# Recognition of a bacterial DUF3795 domain-containing protein by a minibinder

The target is a bacterial DUF3795 domain-containing protein.

Target sequence: MMEEILTRCGYRCDLCLAYRPNVEAYPSNQQTLSDGWHKYFGFRIPPEQIICDGCMANEPGLIDTACPVRPCVIERGYANCSQCPDYGCEKLVERLVVYEDIAARAGGAIPEEDRTRFIAPYENQRRLEQLRREAH

Starting binder sequence: QFLRRGGKQVEQQEEREEIEEEIRVLLRILVRLIRMLKKLLSSPKNDPMKIIWTIIRIITTIKRIIRLIEELEELQ

A model of the two together, with the target as the first chain:
């Protein structure tokens, strides 16, 4: 069982099918995630490009090469956005994922297997909000 | 054991404050989403799917806020 890897914007790399150790264990993840991202988020990344070292790695190869959140959090010296007094900023809001939003876009409840593989790794708003409550 | 009676009132006050803070955070996010929608509607080259997606996020955020307000009312 891989240890939890919580990123700066609240994603879970350990759960992400694109995370390099997960692709190495299950190479079919690349095709599966290309299709799943297209189905639920509407974008297409070719399977051969779906491999990621994770946001928390030192000098990682990332799929999201234009992410503004990672450099911001690093510069400010936080572990993640939950610690930032500017929480809810435009940079982060564009990267927030909420299950109910995706289910509404899909027209109804999402099958549990699909949620686990394609949504849950990126359900960061609830994670960051929980961390903010705990910091209190 | 008698000293713990005040603990229940303190726990309820803490729960109310947590819900109130969550509402404040969601209101901030809602304002950002509305600003995003205004930018999308002002652009002649906008992706209609981004507009629809943003409207959905606004609606679900409002629904979450309403649910939290109802939870506050139940705590009295």
């Amino acid at each position: 069982m891989m240890e939890e890897i919580l990123t700066r914007c609240g994603y879970r790399c350990d759960l992400c099918l694109a995370y390099r150790p997960n692709v190495e264990a299950y190479p079919s993840n690349q095709q599966t995630l290309s299709d799943g991202w297209h189905k639920y988020f509407g974008f297409r990344i070719p399977p051969e490009q779906i491999i990621c070292d994770g946001c928390m790695a030192n000098e990682p190869g990332l799929i999201d090469t234009a992410c503004p959140v990672r450099p911001c959090v690093i510069e400010r010296g936080y572990a993640n956005c939950s610690q930032c007094p500017d929480y809810g900023c435009e940079k982060l809001v564009e990267r927030l994922v909420v299950y109910e939003d995706i289910a509404a876009r899909a027209g109804g409840a999402i099958p549990e297997e699909d949620r686990t593989r394609f949504i849950a790794p990126y359900e960061n708003q609830r994670r960051l909000e929980q961390l903010r409550r705990e910091a209190h | 054991q008698f000293l713990r009676r005040g603990g229940k009132q303190v726990e309820q006050q803490e729960e109310r404050e947590e819900i109130e803070e969550e509402i404040r955070v969601l209101l901030r996010i809602l304002v950002r989403l509305i600003r995003m929608l205004k930018k999308l509607l002002s652009s002649p080259k906008n992706d209609p799917m981004k507009i629809i997606w943003t409207i959905i996020r606004i609606i679900t955020t409002i629904k979450r806020i309403i649910r939290l307000i109802e939870e506050l009312e139940e705590l009295q």

All structures and binding effects here are predictions from computed models, not measurements.

## 1. Met36→Arg

Replacing Met36 with arginine in the binder's first helix decreases predicted affinity. Methionine packs against the target's Glu94, and arginine keeps that contact while adding a salt bridge. The charge pairing may not repay the cost of stripping water from both partners. The starting design remains the incumbent, the best design so far.

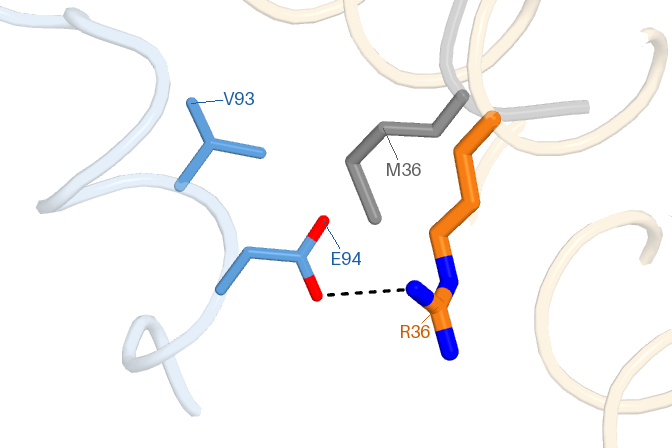
Met36→Arg beside target Val93 and Glu94, with the old side chain gray, the new one orange and target residues blue. In every panel, a dashed line is a polar contact in that particular model; the text follows the consensus of the predictions, so the two can differ.

## 2. Trp53→Phe

Predicted affinity increases with Trp53→Phe, in the second helix. Tryptophan rests on the target's Arg105, whereas phenylalanine also lies against Asp101 and Ile102, and binder Ile56 now reaches Asp101. The smaller ring probably fits more closely against this target helix. This variant becomes the incumbent.

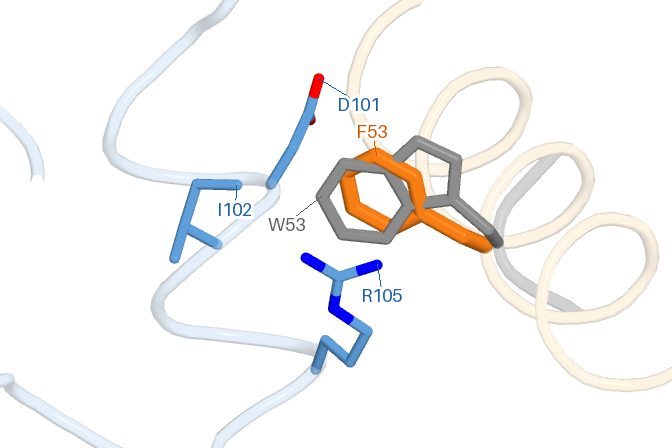
Trp53→Phe with target Asp101, Ile102 and Arg105.

## 3. Lys39→Arg

Lys39→Arg, in the first helix, leaves predicted affinity about the same. Lysine pairs with the target's Glu90, and arginine's broader charged group spans Glu90 and Glu94, while binder Ile56 loses its packing on target Asp101. The added pairing brings no net benefit, so lysine stays.

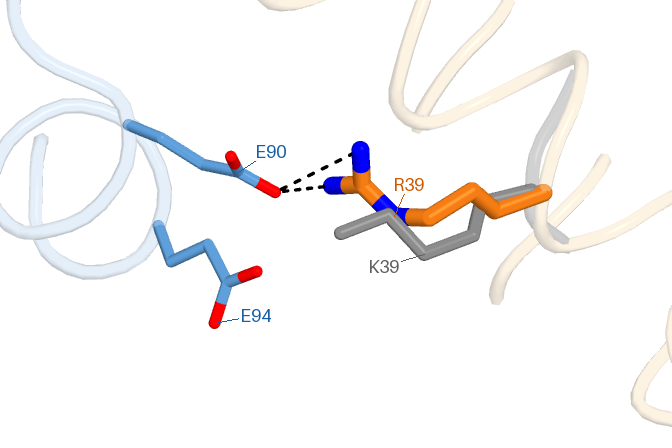
Lys39→Arg with target Glu90 and Glu94.

## 4. Ile29→Glu, Arg32→Tyr, Met36→Val and Thr60→Ser

Together, these replacements decrease predicted affinity sharply, and the variant cannot be placed reliably on the target. In the incumbent, Ile29, Arg32 and Met36 cover the target's Glu90, Val93 and Glu94, while Thr60 hydrogen-bonds to target Asp101. A charge facing the nonpolar Val93 is a plausible liability, but no replacement can be blamed individually. None is kept.

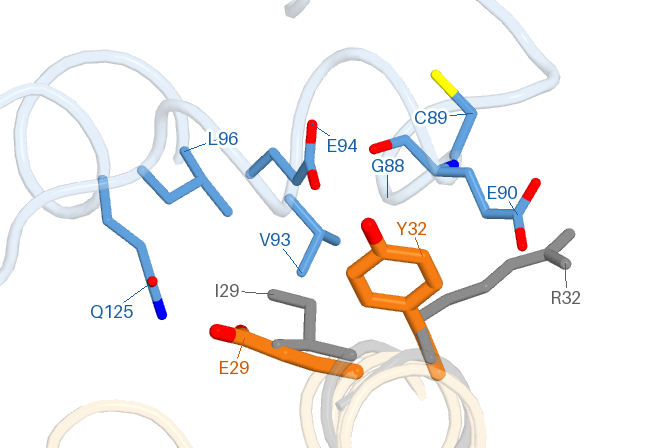
Arg32→Tyr and Ile29→Glu laid onto the incumbent's pose, near target Glu90, Val93 and Leu96.

## 5. Arg57→Lys

With lysine in place of the second helix's Arg57, predicted affinity decreases. Both side chains pack against the target's Asp101 and form a salt bridge to it, but the hydrogen bond to the target backbone moves from Val93 to Leu96. Since the charge is conserved, arginine's reach and hydrogen-bonding geometry seem to be what matter. Arg57 stays.

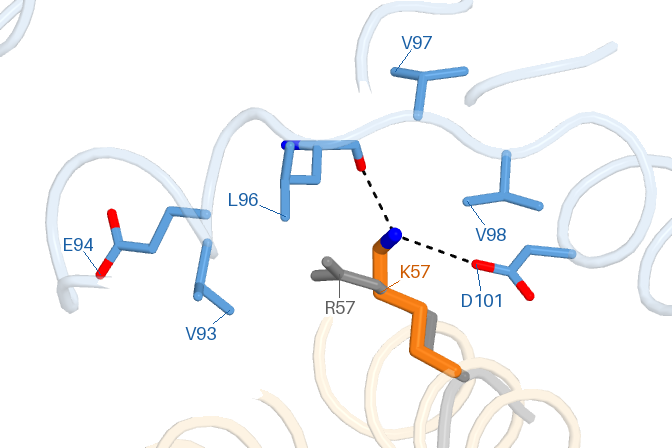
Arg57→Lys with target Val93, Leu96 and Asp101.

## 6. Arg32→Asn

Arg32→Asn increases predicted affinity. In the middle of the first helix, asparagine preserves arginine's packing on the target's Glu90 and Val93 and hydrogen-bonds to the backbone of Gly88. Elsewhere, binder Glu18 gains a salt bridge to target Arg133, and binder Ile56 slips off target Asp101. A compact, neutral side chain may settle against this loop more easily than a long, charged one. The variant is the new incumbent.

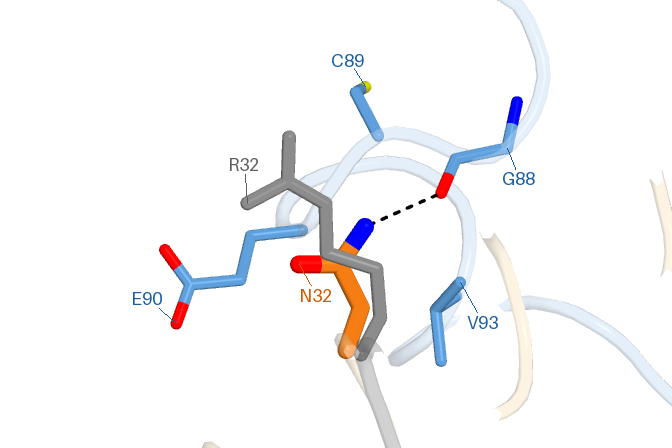
Arg32→Asn with target Gly88, Cys89, Glu90 and Val93.

## 7. Glu22→Asp, Arg28→His, Ile29→Thr and Arg35→Val

Predicted affinity decreases when these first-helix replacements are combined. Asp22 keeps the salt bridge to the target's Arg133, though binder Glu18 loses its own. His28 bonds to the backbone of target Tyr87 but, unlike arginine, not to that of Pro85. Thr29 only grazes the target where isoleucine packed on Val93 and Leu96, and position 35 remains marginal. Weaker nonpolar packing may contribute, although the effects are not separable. The incumbent stands.

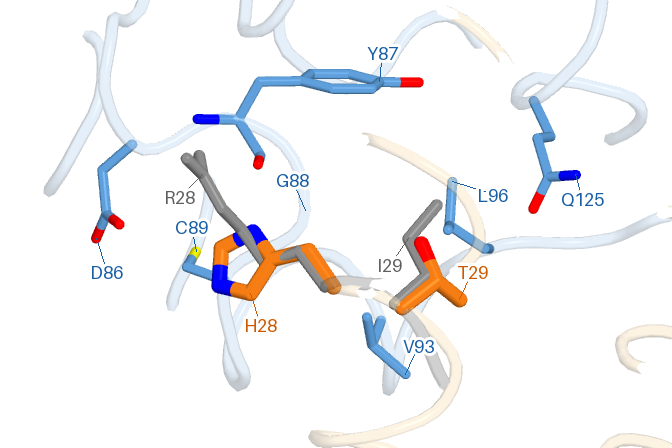
Arg28→His and Ile29→Thr near target Tyr87, Gly88, Val93 and Leu96.

## 8. Glu22→Gln, Val25→Ser, Asn32→Gly and Arg64→Met

This combination decreases predicted affinity. Gly32 gives up the hydrogen bond to the target's Gly88 and the packing on Glu90 and Val93, and binder positions 18 and 22 lose their salt bridges to target Arg133. Ser25 stays against target Tyr87 and adds a hydrogen bond to Arg132, while position 64 still scarcely meets the target. Glycine both removes contact surface and tends to destabilize helices, making it a likely but unproven cause. The variant is set aside.

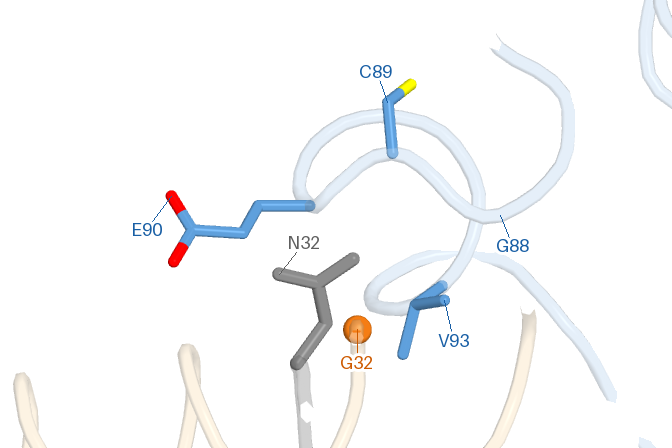
Asn32→Gly with target Gly88, Glu90 and Val93.

## 9. Glu18→Ala, Glu22→Gln, Asn32→Gln and Arg64→Ala

Predicted affinity holds steady with this set. Neither alanine makes lasting contact, and the salt bridges to the target's Arg133 disappear, with Gln22 bonding to Glu129 instead. Gln32 lacks the bond to target Gly88 but packs on Cys89, Glu90 and Val93, and binder Ile56 returns to target Asp101. The lost interactions appear either dispensable or compensated. The incumbent is retained.

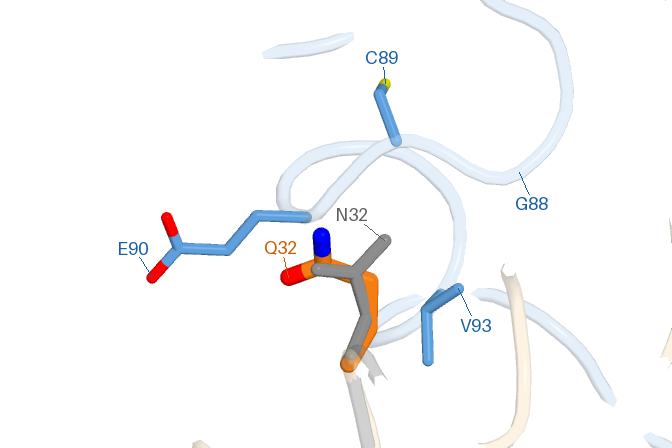
Asn32→Gln with target Gly88, Cys89, Glu90 and Val93.

## 10. Leu33→Met

Leu33→Met, in the first helix, makes little difference to predicted affinity. Leucine packs on the target's Val93, which methionine merely brushes. Salt bridges from binder Glu18 to target Arg133 and from binder Arg57 to target Asp101 also lapse. The contacts do not explain why these losses cost so little. Leucine stays.

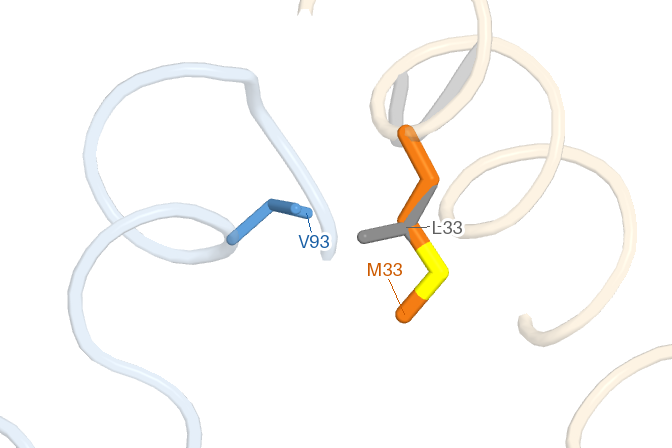
Leu33→Met beside target Val93.

## 11. Glu18→Arg

Reversing the charge with Glu18→Arg leaves predicted affinity essentially unchanged. Glutamate packs and pairs with the target's Arg133, whereas arginine finds no stable partner, and binder Glu22 now lies near the like-charged target Glu129. This end of the first helix is probably exposed enough for water to screen such charges. The replacement is not adopted.

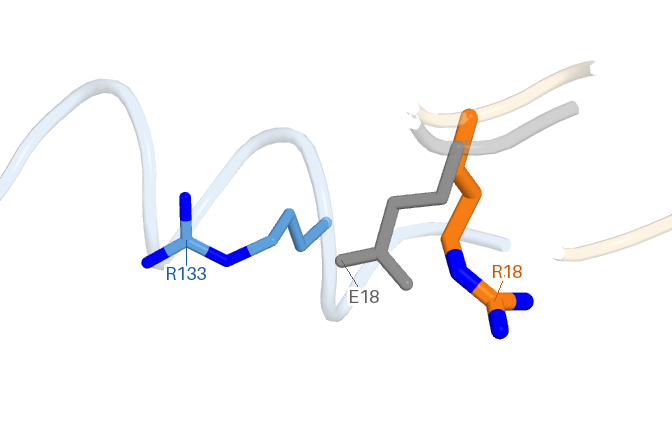
Glu18→Arg near target Arg133.

## 12. Glu22→His, Val25→Ile, Asn32→Gln and Arg35→Lys

These replacements yield about the same predicted affinity as the incumbent. His22 trades the salt bridge with the target's Arg133 for packing and a hydrogen bond at Glu129. Ile25 sits on target Tyr87 as valine did, Gln32 again exchanges the Gly88 bond for packing on Cys89, and Lys35 loses a faint contact with Glu90. The exchanges seem to balance, and none is carried forward.

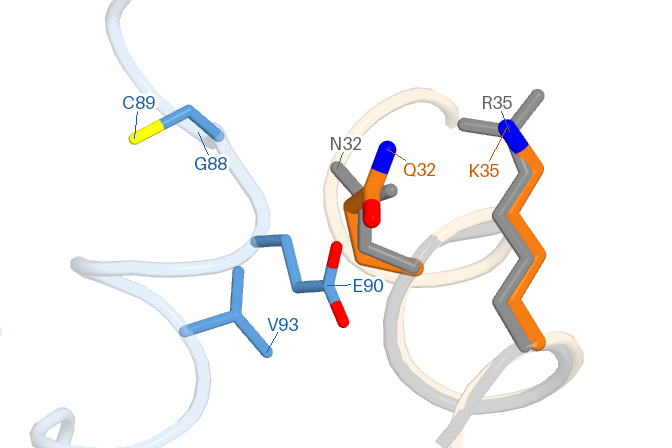
Asn32→Gln and Arg35→Lys near target Gly88, Cys89, Glu90 and Val93.

## 13. Glu18→Leu, Arg28→Lys, Thr60→Asn and Arg64→Lys

Predicted affinity increases with this group. In the first helix, Leu18 leaves the target's Arg133 to pack on His136. Lys28 bonds to the target backbone at Asp86 and Tyr87, rather than Pro85 and Tyr87, and packs on Tyr87 as well as Gly88.

In the second helix, Asn60 maintains the hydrogen bond to target Asp101, and Lys64 forms a salt bridge with Glu129 where arginine made only glancing contacts. Binder Ile56 gains packing on target Asp101 and Ala104, while binder Arg57 loses its salt bridge to Asp101. The gain may reflect a closer fit along both helices, but cannot be assigned to one replacement. All four enter the incumbent.

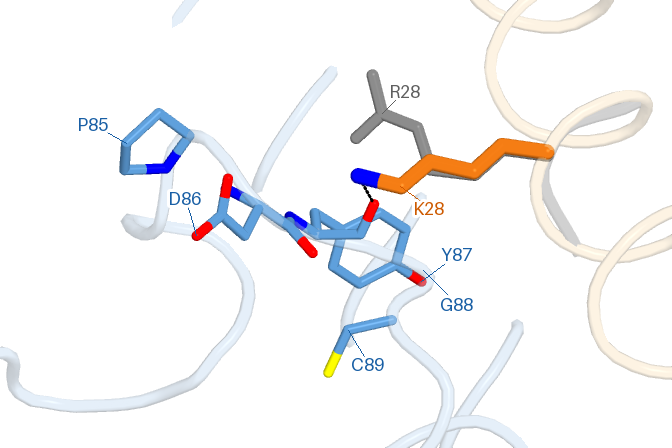
Arg28→Lys with target Pro85, Asp86, Tyr87 and Gly88.

## 14. Lys28→Asn

Lys28→Asn has no appreciable effect on predicted affinity. The shorter side chain keeps the hydrogen bond to the backbone of the target's Tyr87 but loses the bond to Asp86 and the packing on Tyr87 and Gly88. This suggests that lysine's extra contacts were not the main source of the preceding gain. Lys28 remains.

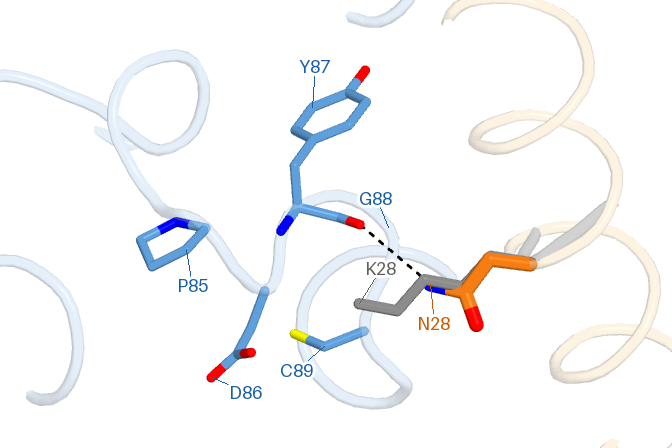
Lys28→Asn with target Asp86, Tyr87 and Gly88.

## 15. Asn32→Leu

With Asn32→Leu, predicted affinity stays level. Leucine cannot make the side-chain hydrogen bond to the target's Gly88, but packs on Cys89 as well as Glu90 and Val93. That bond is therefore not essential, and the shared advantage over arginine may be a neutral side chain of moderate size. Asparagine is kept.

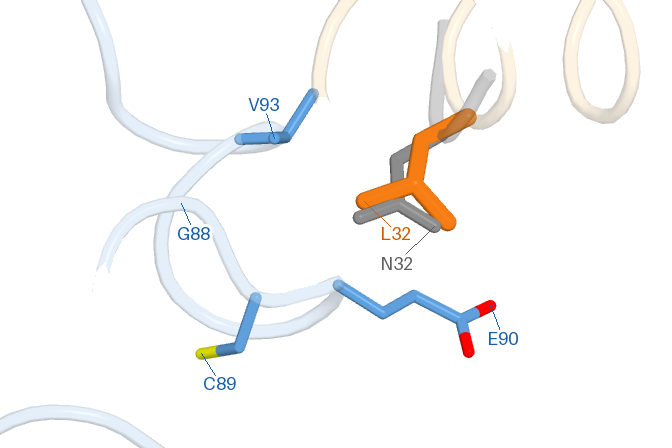
Asn32→Leu with target Gly88, Cys89, Glu90 and Val93.

## 16. Lys39→Asp

The charge reversal Lys39→Asp barely alters predicted affinity. The salt bridge to the target's Glu90 vanishes, and aspartate makes no persistent contact. As arginine also made no difference here, charge pairing at this site appears to contribute little. The incumbent keeps lysine.

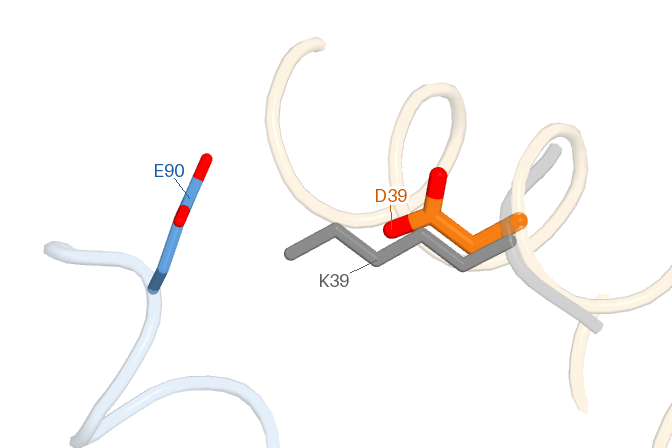
Lys39→Asp near target Glu90.

## 17. Glu22→Gln

Predicted affinity is much the same after Glu22→Gln alone. The salt bridge to the target's Arg133 gives way to fleeting contacts with Glu129 and Arg133. By inference, this replacement was probably not responsible for the decrease in variant 8. Glu22 stays.

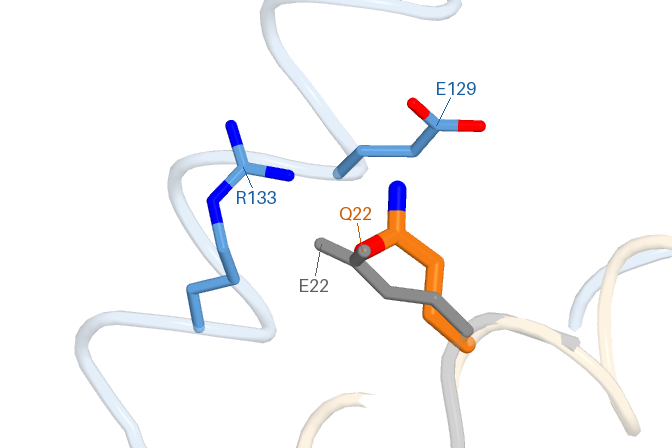
Glu22→Gln with target Glu129 and Arg133.

## 18. Glu21→Gln

Neutralizing the neighboring residue with Glu21→Gln also leaves predicted affinity about where it was. Glutamate pairs with the target's Arg132, which glutamine hardly reaches. Water probably competes well for this salt bridge too. The incumbent is unchanged.

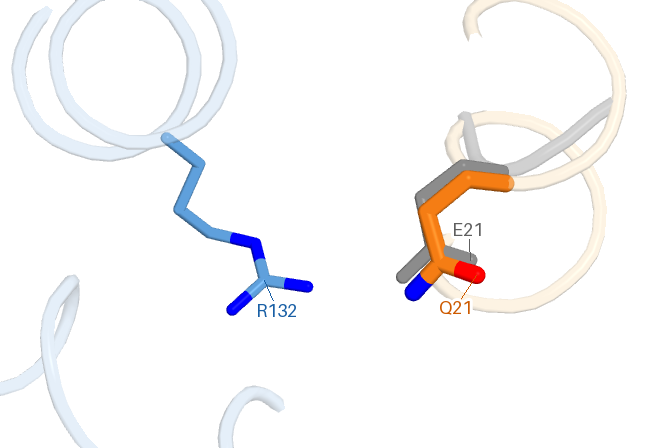
Glu21→Gln beside target Arg132.

## The final design and what the target wants

Variant 13 is the best overall, with a confidently modelled interface and a large increase in predicted affinity over the start. It carries Glu18→Leu, Arg28→Lys, Arg32→Asn, Trp53→Phe, Thr60→Asn and Arg64→Lys.

Final binder sequence: QFLRRGGKQVEQQEERELIEEEIRVLLKILVNLIRMLKKLLSSPKNDPMKIIFTIIRIINTIKKIIRLIEELEELQ

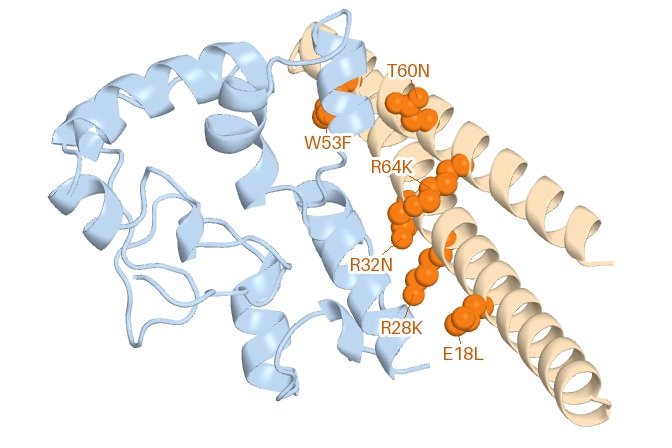
The final complex, with the target pale blue, the binder pale orange and side chains that differ from the start as orange spheres.

The predictions favor close packing on two target patches. Around the target's Val93 and the loop preceding it, they favor a neutral, medium-sized residue at binder position 32, asparagine or leucine, flanked by nonpolar Ile29, Leu33 and Met36. Along the target helix from Asp101 to Arg105, they favor phenylalanine over tryptophan at binder position 53, supported by Ile56 and a hydrogen-bonding residue at 60. Binder Arg57, which reaches the backbone of target Val93, links the patches.

Binder Leu18 and Lys64 belong to a favorable combination, although their separate value is unknown. Salt bridges from binder positions 21, 22 and 39 are individually dispensable in the models, and position 28 tolerates a shorter polar residue. The predictions argue against arginine at 32 or 36 and lysine at 57. Less certainly, since these were tried only in combinations, they discourage polar residues at 29 and glycine or tyrosine at 32.